# Minibinder variants against a Rieske (2Fe-2S) protein

A phenylalanine sits on a strand of the target, with an arginine two places away on either side. The target is a Rieske (2Fe-2S) protein from Burkholderiales, and the binder is an 88-residue minibinder.

Target sequence: MDPQNTATLTPGCISRAWADLLGAHELAEHGRGFARSDGHEIALFCIEHTMHAIADSCPHAGASLAGGALQGTSIRCPAHGLRFDLATGHIHGAGGGLAVRTYPVRVLDGRIQVDLSDHRTPDSIR

Starting binder: GILRFEGELRYEDPEGYEITIYFVDYDPKTGIAEVLYMEDDPKTQIGIFKTIKMPLKEFKRKLRRILRENPDAEILLPEVFEAILRLN

A model of the two together, with the target as the first chain:
Amino acid sequence: MDPQNTATLTPGCISRAWADLLGAHELAEHGRGFARSDGHEIALFCIEHTMHAIADSCPHAGASLAGGALQGTSIRCPAHGLRFDLATGHIHGAGGGLAVRTYPVRVLDGRIQVDLSDHRTPDSIR
Amino acid sequence: GILRFEGELRYEDPEGYEITIYFVDYDPKTGIAEVLYMEDDPKTQIGIFKTIKMPLKEFKRKLRRILRENPDAEILLPEVFEAILRLN
């Protein structure tokens, strides 16, 4: 009655790939940051002691979100004014399901790290 | 009130840093422009955001120099920067 064999396919079994980006105090002091790591371009925010990491490119037209207008925990794309929630990546209002990728964030030994594994945006069907 | 000009102007400075200007807040009562920009260090791959205040005339002079010296600058919404240059 043995299951078998085990050439285990690992759907969902992804080892985490934490990338070390910058000092936590630097992000907290400036409120915003940007980093390139392993082919990712990442916008970083510190808002009321909460760290957020999102893909920097607006999904509508490719403008940089790191420099957009902040309102609460939302970022507004400078090109067309689309607003995204930093915690969830979801577009505000009736944006037709647009979303921006979010990255899990942690602080380890005073450094900001983000998880670059294949974490999907909230609206991605997989 | 404050006039906000939102765009993106990206160029490389002489030391090799990639500079991106994101927006300019202009207060006509004071004549002061407040500029949000980023310095992206190619060695570390980290961008540091900065805010700097200066008289609008000084910013316009710097912006004209940047555009003249960087004809290949990447510009999102170039009409925004043209509008800044036309302010008095």

All structures and binding changes here are computed predictions, not laboratory measurements. Each variant is compared with the parent, the best design up to that point. Residues belong to the binder unless marked as the target's.

## 1. I46→T

I46, on binder strand 5, rests against target L21, L22 and A35. The takeaway for I46→T is that predicted binding holds about steady, and the parent stays.

T46 keeps target L22 and A35 but lets go of target L21. Meanwhile I48 reaches target L22, and F49 gains a backbone hydrogen bond with target R32. These adjustments may offset the smaller, more polar side chain.

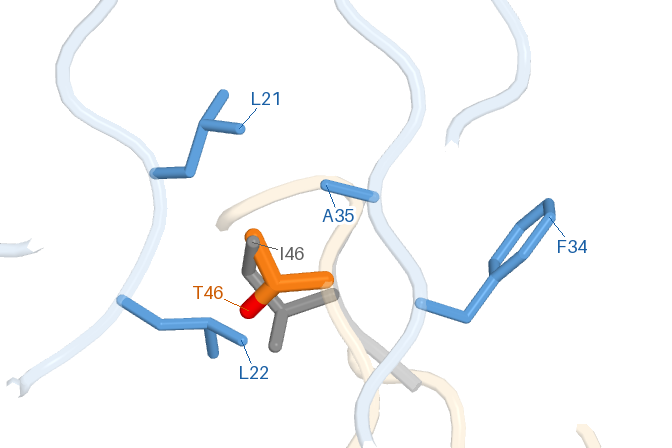
I46→T beside target L21, L22, F34 and A35, with the old side chain in gray, the new one in orange and target residues in blue. These views use one predicted model apiece and draw its polar contacts as dashes; the text counts only contacts that most of the models share.

## 2. Y22→L

Y22, on strand 3, hydrogen-bonds to target S64 and lies against target G67. In silico, Y22→L should lower affinity for the target, so it is set aside.

The variant has no reliably modelled placement, leaving its contacts unknown. Leucine lacks both the hydroxyl and the flat ring, and may be a poorer match for this serine and glycine loop.

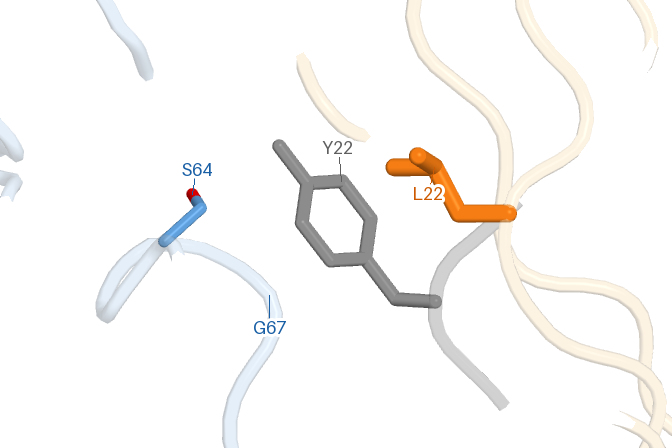
Y22→L with target S64 and G67.

## 3. D40→F

D40, on strand 4, forms a salt bridge with target R36. The D40→F mutant is predicted to bind far more avidly than the parent, and it becomes the new parent.

F40 gives up the salt bridge and settles against target F34 and R36. An aromatic ring can pack with both another ring and the long side chain of arginine, which is probably worth more here than a charge pair competing with water.

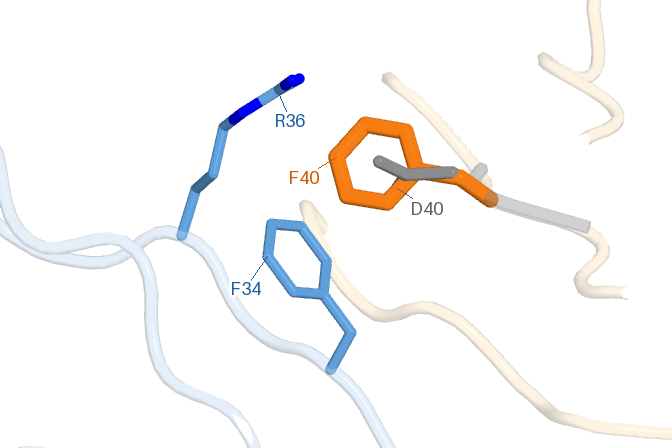
D40→F with target F34 and R36.

## 4. F40→A

F40 touches target F34 and R36, and this mutation trims it to a methyl group. F40→A likely makes a looser binder than the parent in the model, so F40 stays.

A40 has no lasting contact with the target. Elsewhere, Y22 picks up a hydrogen bond and packing with target S64, while R10 comes near the like-charged target R36. The loss supports the idea that the ring itself contributes, beyond simply replacing an aspartate.

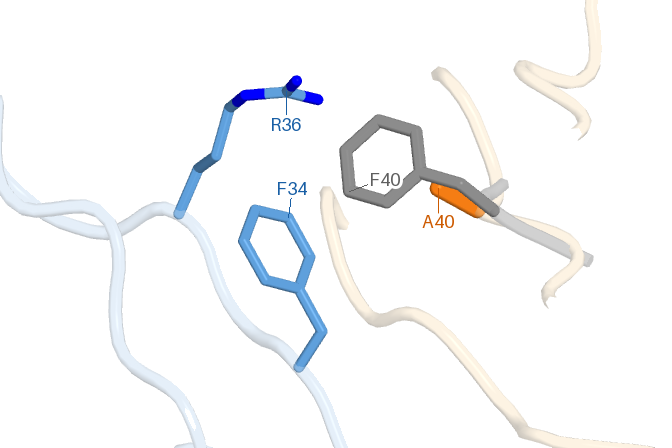
F40→A with target F34 and R36.

## 5. M38→Y

M38, also on strand 4, leans on target F34. The model suggests that M38→Y leaves affinity lower than before, and the parent is unchanged.

Y38 still meets target F34, and Q45 adds a hydrogen bond to target R36, so the contacts do not explain the drop. Possibly a rigid ring fits beside F40 less comfortably than a flexible chain does.

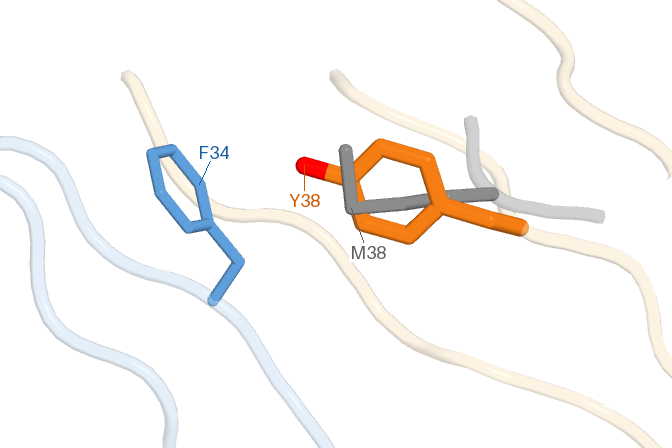
M38→Y with target F34.

## 6. F49→V

F49, on strand 5, spreads across target R32, G33, A66 and G67, and its backbone hydrogen-bonds to target H30. Following F49→V, the binder is predicted to bind more strongly, and the mutation is carried forward.

V49 packs only against target R32 and pairs with it backbone to backbone. Valine favors strand geometry, so it may help the two strands align. That fit appears to matter more than how many residues the side chain reaches.

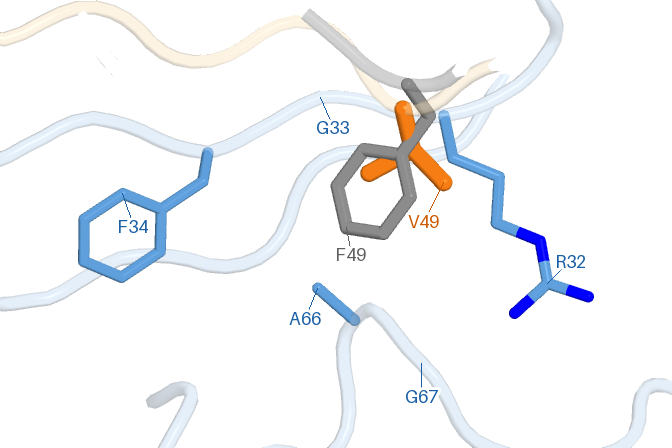
F49→V with target R32, G33, F34, A66 and G67.

## 7. M38→I

In the parent that now carries V49, M38 still contacts target F34. The takeaway for M38→I is that computed binding deteriorates, and the mutation is dropped.

I38 keeps the contact with target F34. V49 gains target A66, but K50 loses its hold on target H30. Isoleucine branches next to the backbone and, like tyrosine, may adapt to this spot less readily than methionine.

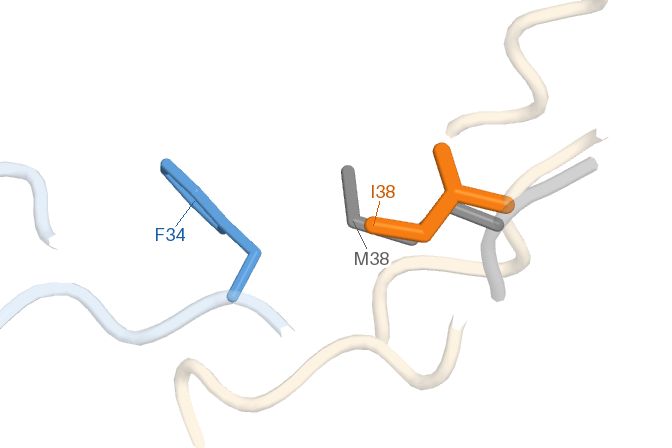
M38→I with target F34.

## 8. F23→R, M38→Q and I52→V

F23, on strand 3, only grazes target R32, G67 and G68. M38 lies against target F34, and I52, on strand 5, has no persistent target contact. In silico, the three mutations together should raise affinity, and all pass into the parent.

Q38 stays on target F34, V52 remains out of steady contact, and R23 sits near target R32, a pairing that would normally repel. E18 gains a salt bridge with target R36, which may contribute. The improvement cannot be assigned to any one mutation.

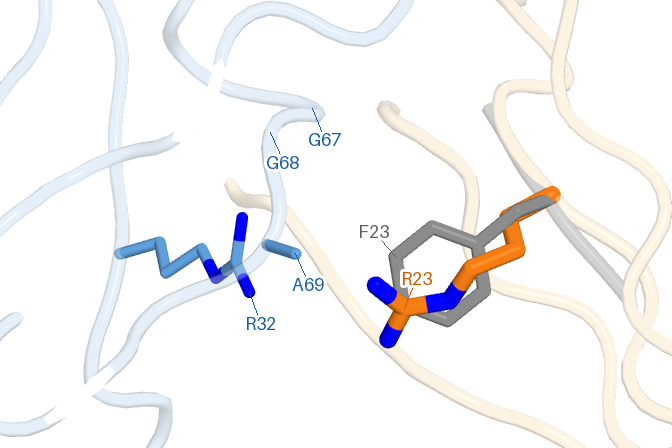
F23→R with target R32, G67, G68 and A69.

## 9. R4→Y, F40→L and G47→W

R4, on strand 1, brushes target A69. F40 covers target F34 and R36, and G47, on strand 5, shares a backbone hydrogen bond with target F34. The triple mutant is expected to bind far less avidly than the parent and is not kept.

No dependable bound arrangement emerges. Tryptophan in place of glycine could crowd the paired strands, and leucine removes the ring at position 40, but neither effect can be separated from that of R4→Y.

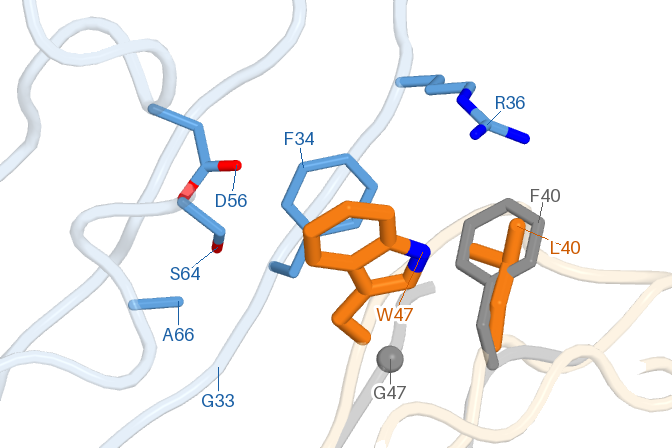
G47→W and F40→L, laid onto the parent's pose, with target G33, F34, R36, D56, S64 and A66.

## 10. E6→M, E8→W and I48→K

E6, on strand 1, touches target P78, and E8, on strand 2, hydrogen-bonds to the backbone of target S64. I48, on strand 5, rests on the target's helical E26 and H30. By prediction, these mutations make a much looser binder, so the parent stands.

M6 keeps target P78, but W8 has no stable partner. K48 forms a salt bridge with target E26 while leaving target H30. V49 also loses its backbone bond to target R32, and L76 comes off target A63. The new charge pair apparently cannot cover these scattered losses, though each mutation's share is unknown.

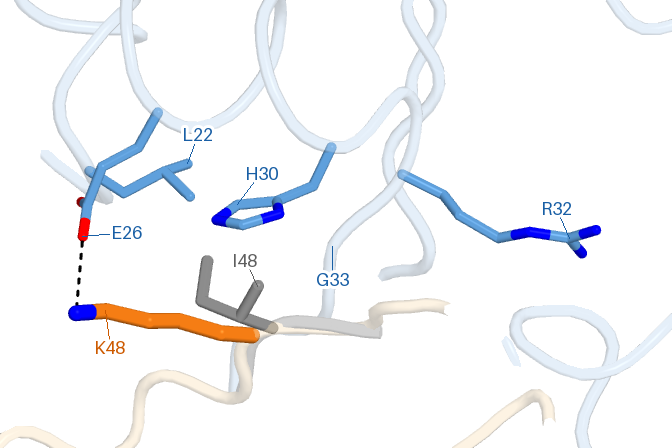
I48→K with target L22, E26, H30, R32 and G33.

## 11. Y22→S

In this parent, Y22 hydrogen-bonds to target S64 and lies across target S64 and G67. The model suggests that Y22→S leaves affinity far lower than before, so tyrosine stays.

S22 retains target G67 but loses both interactions with target S64. A hydroxyl alone seems insufficient: the ring probably carries it within reach of its partner while also covering the loop.

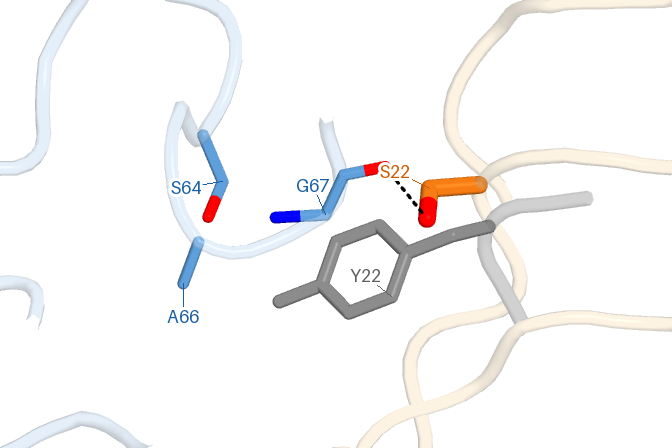
Y22→S with target S64, A66 and G67.

## 12. Q45→I

Q45, on strand 5, pairs its backbone with that of target R36 and also packs against that residue. Following Q45→I, modelled binding is much weaker, and the parent keeps Q45.

I45 makes the same kinds of contact, so these leave the large drop unexplained. One possibility is that a polar, flexible side chain suits the surroundings of the charged arginine better than a branched hydrocarbon.

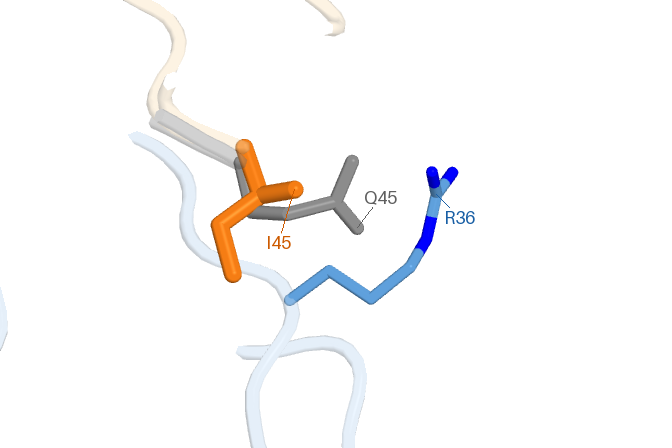
Q45→I with target R36.

## 13. V49→Q

V49 sits against target R32, with a hydrogen bond joining their backbones. The takeaway for V49→Q is that predicted binding deteriorates sharply, so valine is retained.

Q49 preserves those contacts, adds hydrogen bonds to target R32 and the backbone of target A66, and packs against the latter. Y22, however, loses its packing with target S64. The new bonds may not repay the cost of stripping water from an amide and fitting in a longer side chain.

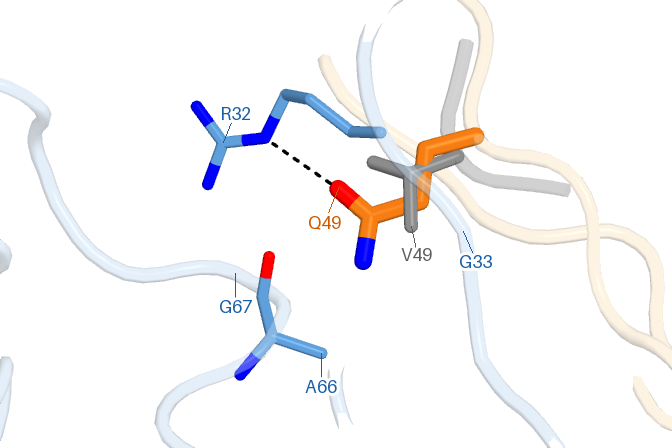
V49→Q with target R32, G33, A66 and G67.

## 14. Y22→T, R23→N and Q38→F

Y22 engages target S64 and G67, R23 lies near target R32, and Q38 meets target F34. In silico, this combination should lower affinity greatly, and it is not adopted.

T22 trades target S64 for a hydrogen bond to the backbone of target G67, and touches target G67 and P78. N23 merely skims the target, while F38 contacts target F34 and S64. V49 gains target A66 and L77 gains target A79, but K50 leaves target H30. The result is consistent with the earlier costs of removing Y22 and placing a ring at 38, without isolating either.

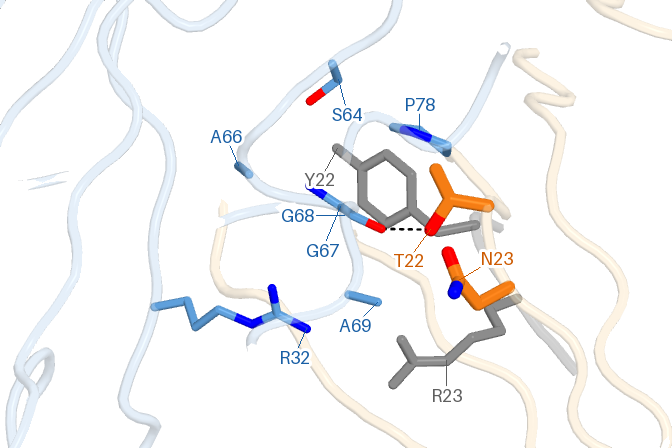
Y22→T and R23→N with target R32, S64, G67, G68 and P78.

## 15. E6→W, Y22→R and Q45→N

E6 contacts target P78, Y22 covers target S64 and G67, and Q45 pairs with target R36. This mutant is predicted to bind much less avidly than the parent, which remains in place.

W6 reaches target G68 as well as P78, and N45 keeps the contacts of Q45. R22 still hydrogen-bonds to target S64 but no longer packs against the loop. E8 loses its bond to target S64, and L76 parts from target A63. Poorer coverage of that loop is a plausible cause, though any of the mutations may contribute.

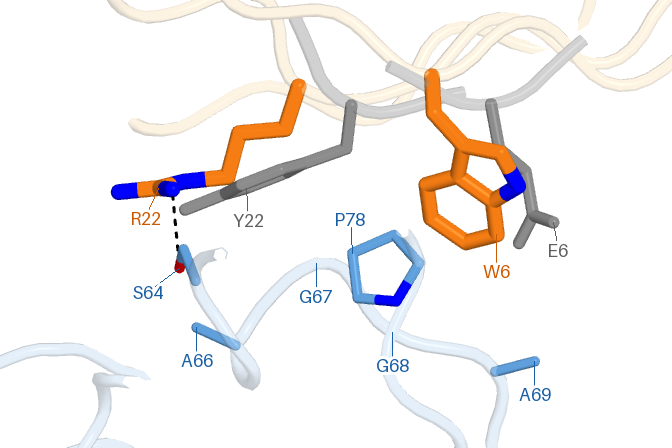
E6→W and Y22→R with target S64, G67, G68 and P78.

## 16. F40→D

F40 lies against target F34 and R36, and this mutation restores the starting aspartate. F40→D likely makes a looser binder than the parent, according to the model, so F40 is kept.

D40 touches target F34 but does not recover its salt bridge with target R36, which gains a hydrogen bond from Q45. As with alanine, the loss of aromatic packing is the likely cost.

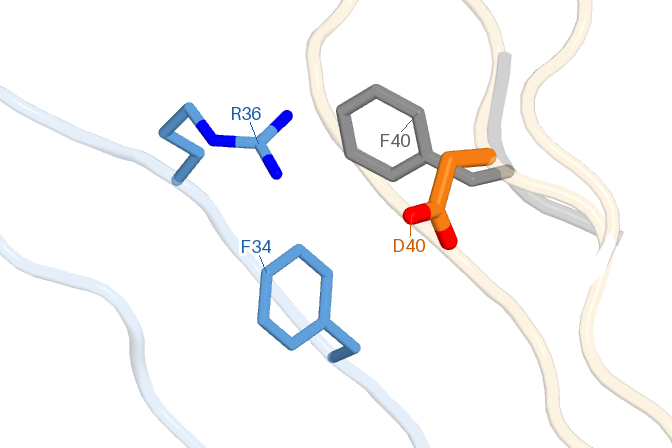
F40→D with target F34 and R36.

## The highest-ranked design

Variant 8 is the best overall, with predicted binding far better than that of the start. It carries F23→R, M38→Q, D40→F, F49→V and I52→V, and its interface is modelled with confidence.

Final binder: GILRFEGELRYEDPEGYEITIYRVDYDPKTGIAEVLYQEFDPKTQIGIVKTVKMPLKEFKRKLRRILRENPDAEILLPEVFEAILRLN

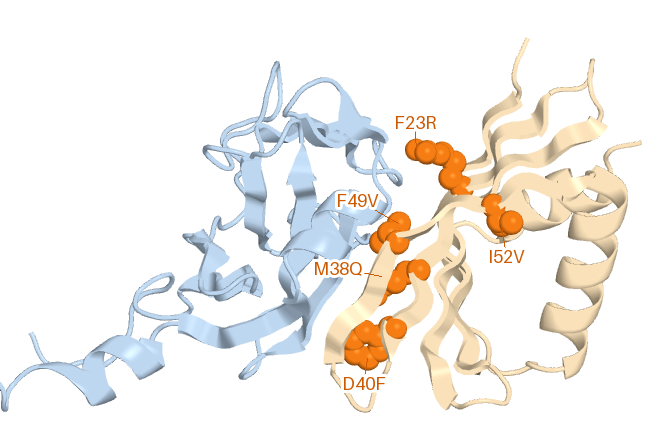
The whole final complex, with the target in pale blue, the binder in pale orange and side chains that differ from the start as orange spheres.

## What this target wants from a binder

The predictions favor a binder strand paired with the target's, with Q45, G47 and V49 bonding to the backbones of target R36, F34 and R32, respectively. Position 49 does better with compact valine than with phenylalanine or glutamine, and position 45 with glutamine than with isoleucine. Between them, I46 covers target L21, L22 and A35 and tolerates threonine, while I48 rests on target E26 and H30. Keeping G47 and I48 looks prudent, although each is changed only alongside other mutations.

The predictions also favor two aromatic side chains: phenylalanine at 40, against target F34 and R36, and tyrosine at 22, offering both ring and hydroxyl to the loop at target S64 and G67. Position 38 appears to suit a flexible chain such as methionine or glutamine.

They disfavor removing either aromatic ring, or putting a ring or a branch near the backbone at 38. Extra polar contacts are no guarantee of stronger predicted binding, especially when they come with lost packing on the target's loop.